Biochemist: The target is an ANTAR domain-containing protein from an unclassified Aeromicrobium, possibly just one domain of it: MSETDVQRAIAKFATVLASLNHEESLTARLCEAGRRLLDAEGASMTLDYAGNGRLMVHATDELSAQLDDLQDVVGEGPSFDAADSGEIVVARLGNGDEDRWALFSDRLIDLGFRGTLVAVPLRAELSVLGVLSLHRRGTDQEEDLVSARFLGATVGTALLQDPRLGGSDQVANEAWATRSTIHQATGMIVAQVGVRTEDAMALLRAQAFARNTSLADVAQDIVDRRINFRDFTIEGD

The starting design is a 73-residue minibinder: SSLLEEYKKLIKEIEEDIEEFKELIKKADPETKKIFEGLLGQLEPALRIAQFKAALEDLGEFDDDDDDDRRRR

A model of the two together, with the target as the first chain:
Amino acid sequence: MSETDVQRAIAKFATVLASLNHEESLTARLCEAGRRLLDAEGASMTLDYAGNGRLMVHATDELSAQLDDLQDVVGEGPSFDAADSGEIVVARLGNGDEDRWALFSDRLIDLGFRGTLVAVPLRAELSVLGVLSLHRRGTDQEEDLVSARFLGATVGTALLQDPRLGGSDQVANEAWATRSTIHQATGMIVAQVGVRTEDAMALLRAQAFARNTSLADVAQDIVDRRINFRDFTIEGD
Amino acid sequence: SSLLEEYKKLIKEIEEDIEEFKELIKKADPETKKIFEGLLGQLEPALRIAQFKAALEDLGEFDDDDDDDRRRR
């Protein structure tokens, strides 16, 4: 039974991956292959290296990016739990029955999302390198956890074998540049306000939430000195 | 309809997938070639497991019908 399911997941994943455009980055191809394997409407991939935080490196569509950005802004969600636990997280959202992530669930109501999000940890041996988050409309469908577990292990191993994500992977290079900017902004907040790093991150999130924008945008504004926490003013330079 | 026939069908499917993977590996770019080689490495143990289960089931069918009549009559 489970051997048949794993064999079918392997065959389907390989067929999809082989059909994708080789000019796309490895992360884009792996994300799309995962989306098709699990028959999802959209997917996003985030990477989480120790000491550097969490960054989205690809999304197949705008809603996938929004779902991931929202988790970043509120600091909680299925993707965070999957990364922390190393287990697949299935979240059936938008019906008011989900209590695990109060802030995330409240913002999903405002966004109008009703559906299922499956957060798959990208495992390589004992490490979680990131999360592949997939979504679909509807909450009544049983999720294929055998294929999801296969996907997490296969993508995690692939990423470990190519930690630089290729020299032509423009999206990955931009994600690392954005991460460096967020780290720099956090350090500037620490210096400006005298708070701990985790408190500086909370201030960054609060600004992103208040401005209805991404952490990356606020971080860039801080680095460019358009936002200065020393005077609690928001001014462009 | 028997469980043995289901395993024989699975064995054939895995063998066909293995041959298809070998062709994919020949055509793959360097990044995906490593992925396909890893997946091929999973199919070979899966084939051995299916063959093992078919052999166990075949022993059960053999024990079920053919040998007890001659010794007990």

What is the site like?

Structural biologist: It is mostly helical. The target's stretch from M1 to A18 mixes polar residues such as E3 and Q7 with nonpolar ones such as I10, F13, A14 and L17. Also involved are H22 in a loop, then L26, R29, L30, F150, T154 and A158. Every structure and binding effect we discuss is a computed prediction, not a measurement.

Biochemist: What does F21→K, in the binder's first helix, do?

Structural biologist: It is expected to hurt. Neither the start nor this variant has a reliable placement on the target, so contacts cannot explain why. Trading an aromatic ring for a charge may remove useful nonpolar surface.

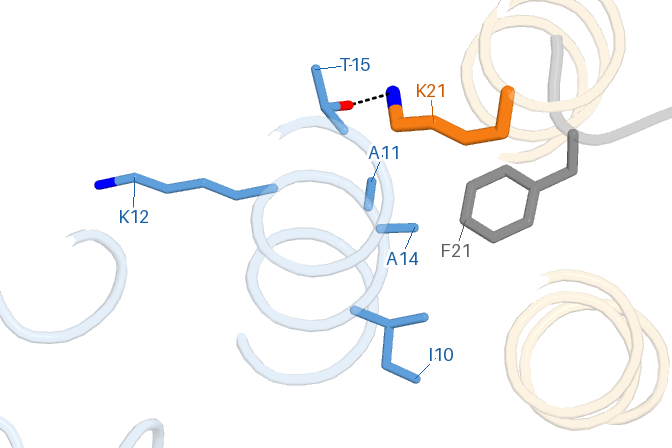
F21→K near target I10, A11 and A14, with the old side chain gray, the new one orange and target residues blue. Only one of the repeated predictions is pictured each time, with dashes for its possible hydrogen bonds; only those that persist from model to model count as bonds in the text.

Biochemist: And K27→R, later in that helix?

Structural biologist: The prediction is essentially unchanged. The positive charge is preserved, and the arginine finds no consistent partner on the target. We stay with the start.

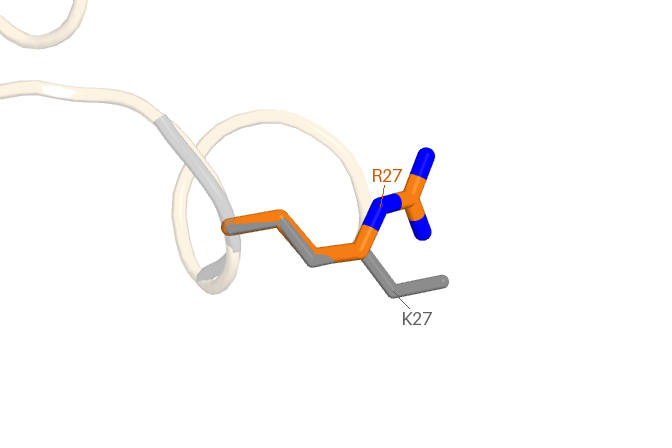
K27→R, with no target residue near enough to draw.

Biochemist: What about E31→F, in the loop between the binder's first two helices?

Structural biologist: That is a poorer predicted binder. An acid gives way to a bulky ring, but the docking is uncertain before and after, so I cannot point to a lost interaction.

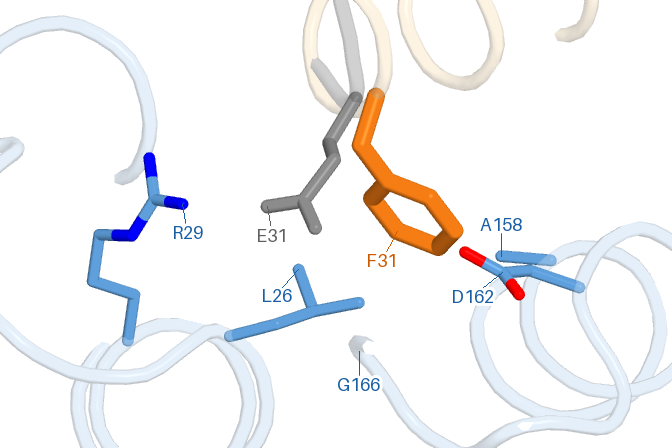
E31→F with target L26, R29, A158 and D162.

Biochemist: Suppose we combine L24→M in the first helix with T32→S in the second.

Structural biologist: Predicted affinity is higher, and this becomes the current lead. The binder now has a defined placement, with M24 against target A14 and A18 and S32 just grazing target R29. Flexible methionine plausibly suits the shallow surface those alanines offer, but neither edit appears alone, so the credit stays with the pair.

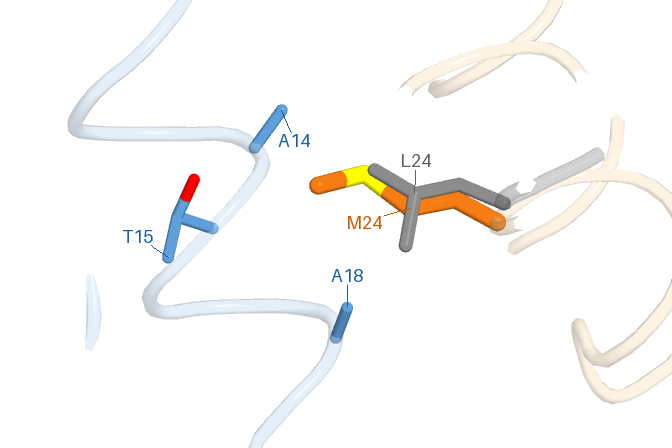
L24→M with target A14, T15 and A18.

Biochemist: On that background, how does E31→R fare?

Structural biologist: The calculation strongly disfavors it. In the current lead, E31 rests against target L26 and R164 and forms a salt bridge with R29. With arginine there, the placement becomes unreliable. Putting a positive charge beside the target's arginines probably swaps attraction for repulsion, and loss of the acid would also fit the phenylalanine result.

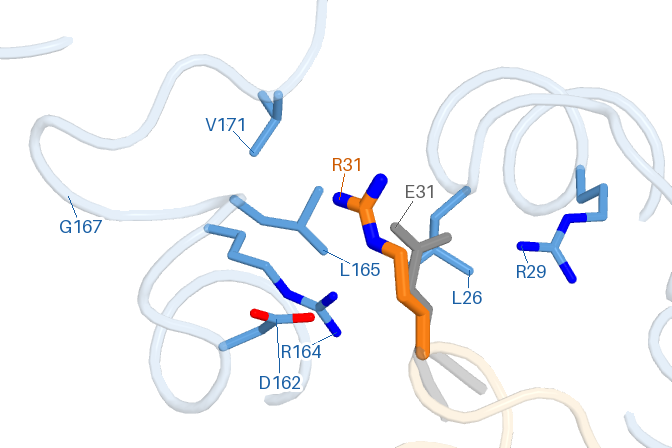
E31→R with target L26, R29, D162 and R164.

Biochemist: What happens with K34→P, early in the second helix?

Structural biologist: The predicted effect is positive, so the current lead gains P34. The lysine only brushes target Q161, and the proline makes no lasting contact, which leaves the gain unexplained by the interface. Proline is often tolerated in a helix's first turn and might steady the backbone there.

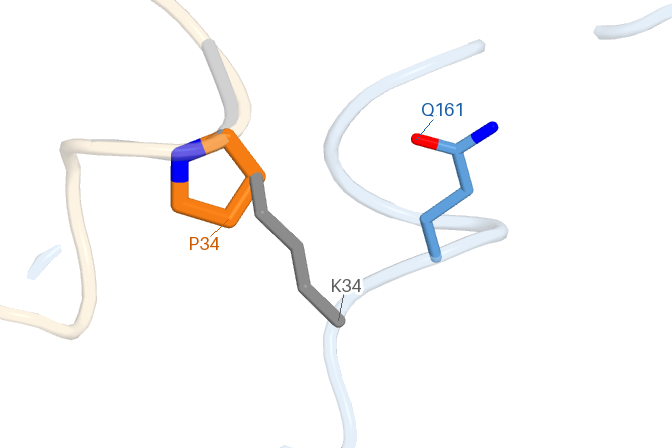
K34→P with target Q161.

Biochemist: How about F21→W together with E31→K?

Structural biologist: Predicted affinity is much lower, and the docking is no longer dependable. In the current lead, F21 covers target I10, A11 and A14, while E31 pairs with target R29. The charge reversal resembles E31→R and could be enough by itself. Tryptophan might also crowd its patch, but we cannot separate the two.

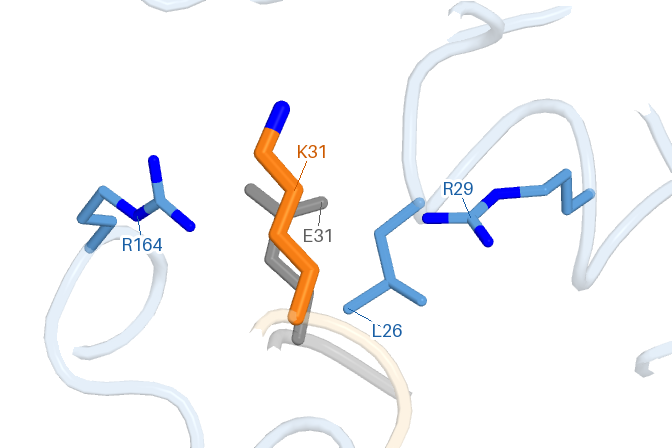
E31→K with target L26, R29 and R164.

Biochemist: And I35→V, in the second helix?

Structural biologist: It comes out about even, so I35 stays. Isoleucine nestles against target L26, L30 and A158, while the shorter valine meets L17 and L26. This nonpolar patch seems to accept either branched side chain.

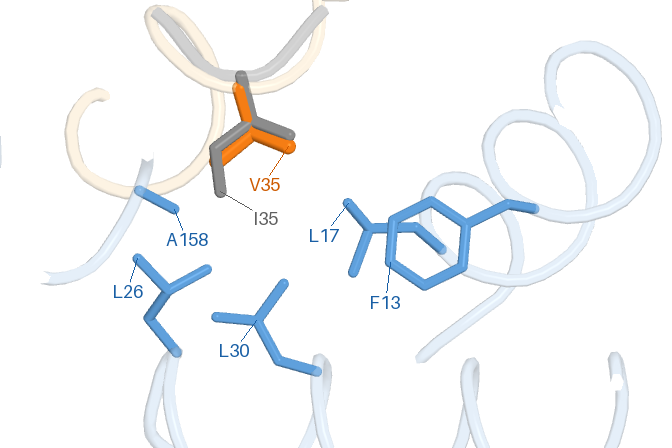
I35→V with target L17, L26, L30 and A158.

Biochemist: What does E6→Q do, near the binder's N-terminus?

Structural biologist: It makes no appreciable difference to predicted binding and is not kept. The glutamate has no regular target contact, and glutamine merely skims target M1. The charge probably matters little at this fringe.

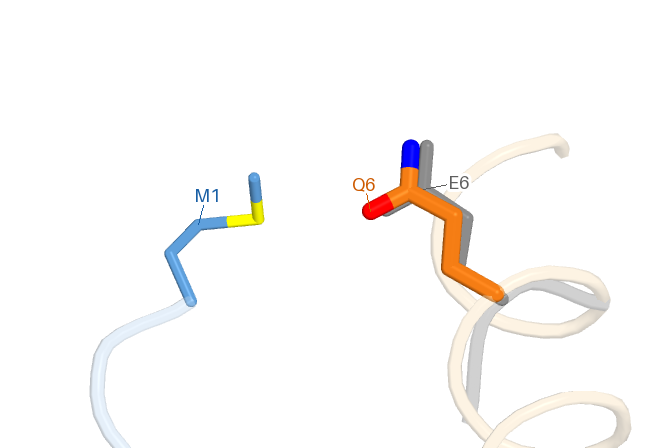
E6→Q with target M1.

Biochemist: Back at position 32, what about S32→E?

Structural biologist: That variant is a far poorer predicted binder. Serine lightly touches target L26 and R29, whereas glutamate hydrogen-bonds to target H22 and forms a salt bridge with R29. However, binder E31 now sits near the like-charged target D162, and binder I35 loses target L30. I infer that the larger side chain shifts its neighbors, costing more than the new bonds return.

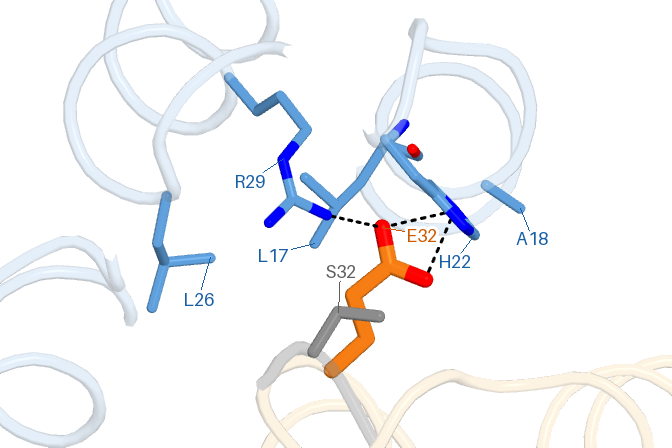
S32→E with target H22, L26 and R29.

Biochemist: And D29→L in the loop, paired with I35→Y?

Structural biologist: Together they are expected to hurt badly, and the model cannot place the binder with confidence. Binder D29 normally lies against target H22 and forms a salt bridge with target R29, which leucine cannot do. Tyrosine may also be too big where isoleucine and valine fit. Either or both could be responsible.

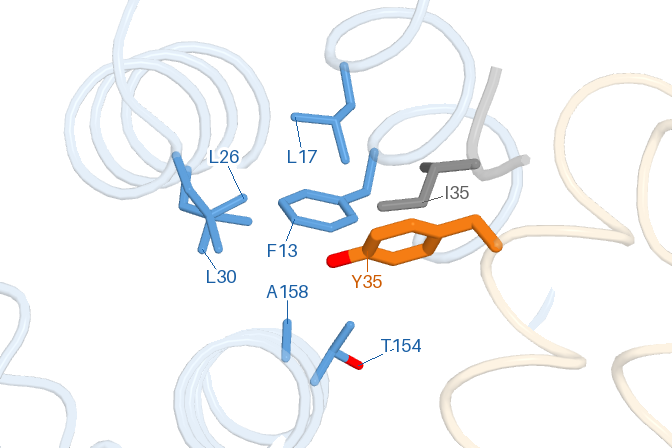
I35→Y with target L17, L26, L30 and A158.

Biochemist: What comes of E13→K, in the first helix?

Structural biologist: The calculation favors it, and it joins the current lead. Both side chains make only glancing contact with target Q7, but elsewhere binder Y7 gains contact with target M1, and binder L10 with target Q7. The benefit may be indirect, with a positive charge helping this acid-rich helix settle against the target.

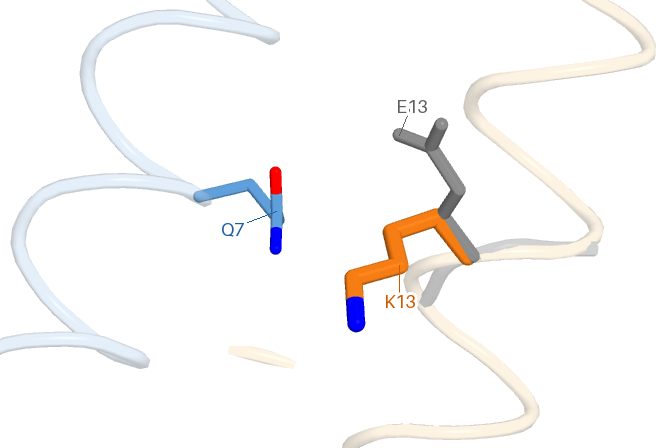
E13→K with target Q7.

Biochemist: One helical turn along, what about D17→I?

Structural biologist: The predicted effect is strongly negative. Aspartate hydrogen-bonds to target Q7, while isoleucine cannot and leans on target A11 instead. Binder Y7 loses target M1, and binder L10 loses target E3 and Q7. A new salt bridge from binder E31 to target R164 does not compensate. The hydrogen bond likely holds this end of the helix in register.

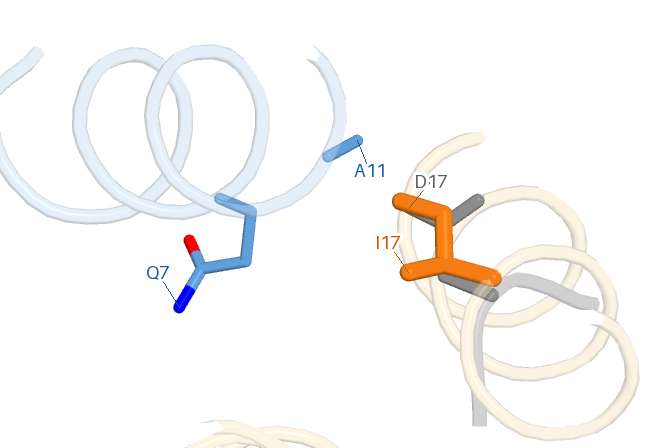
D17→I with target Q7 and A11.

Biochemist: And I14→P, in the middle of that helix?

Structural biologist: Predicted affinity falls sharply. Isoleucine sits against target Q7, but proline has no stable contact. Binder Y7 and L10 lose the same partners as with D17→I, although binder L43 picks up target Q7. Unlike P34, this proline interrupts established backbone hydrogen bonding and probably distorts the helix.

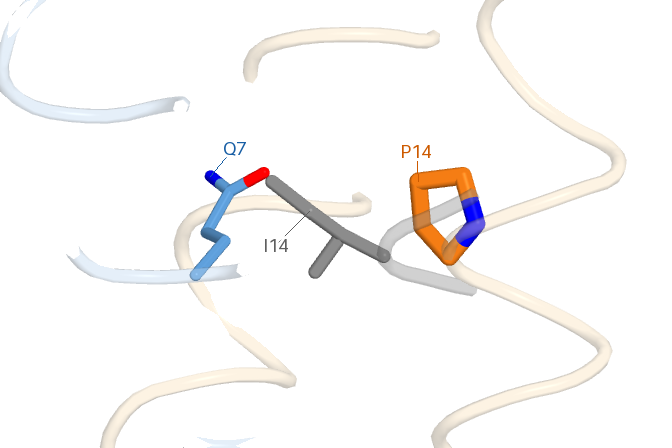
I14→P with target Q7.

Biochemist: What does A46→L do, in the second helix?

Structural biologist: It gives a much better predicted binder and is kept. Alanine makes no persistent contact, whereas leucine reaches target E3, V6 and Q7. It seems to fill a gap, meeting the valine and the hydrocarbon portions of the polar side chains.

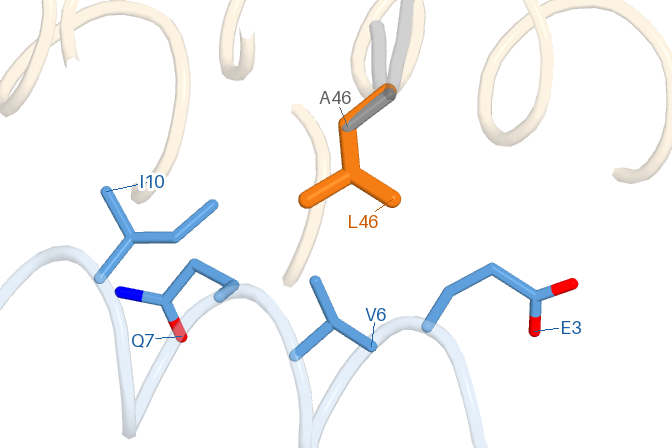
A46→L with target E3, V6, Q7 and I10.

Biochemist: Which design is best overall?

Structural biologist: That variant, which carries E13→K, L24→M, T32→S, K34→P and A46→L. Its predicted binding is far better than the start's, and its interface is modelled with confidence. Here is the sequence: SSLLEEYKKLIKKIEEDIEEFKEMIKKADPESKPIFEGLLGQLEPLLRIAQFKAALEDLGEFDDDDDDDRRRR

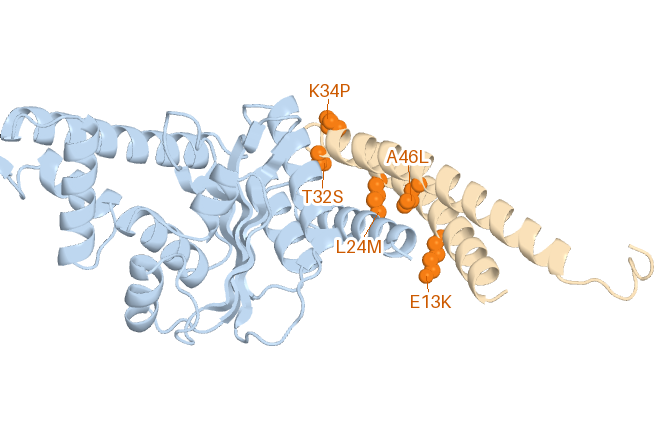
The final complex, with the target pale blue, the binder pale orange and side chains that differ from the start as orange spheres.

Biochemist: So what does this target want from a binder?

Structural biologist: The predictions favor a nonpolar face along the target's N-terminal helix. Binder F21, M24, F36, L39 and L43 cover the stretch from target I10 to A18, and L46 extends that cover toward V6. Binder Y7, L10 and I14 meet the region from target M1 to Q7. Position 35 suits a modest branched side chain against target L26.

Polar contacts flank that core. Binder D17 accepts a hydrogen bond from target Q7, the acids D29 and E31 pair with target R29, and K53 pairs with target E3, though K53 is never varied. The calculation also prefers lysine at 13, proline at 34 and the small serine at 32.

It argues against a basic or aromatic residue at 31, lysine at 21, glutamate at 32, isoleucine in place of D17, and proline in the middle of the first helix. A new salt bridge need not improve the prediction when existing packing is lost along with it.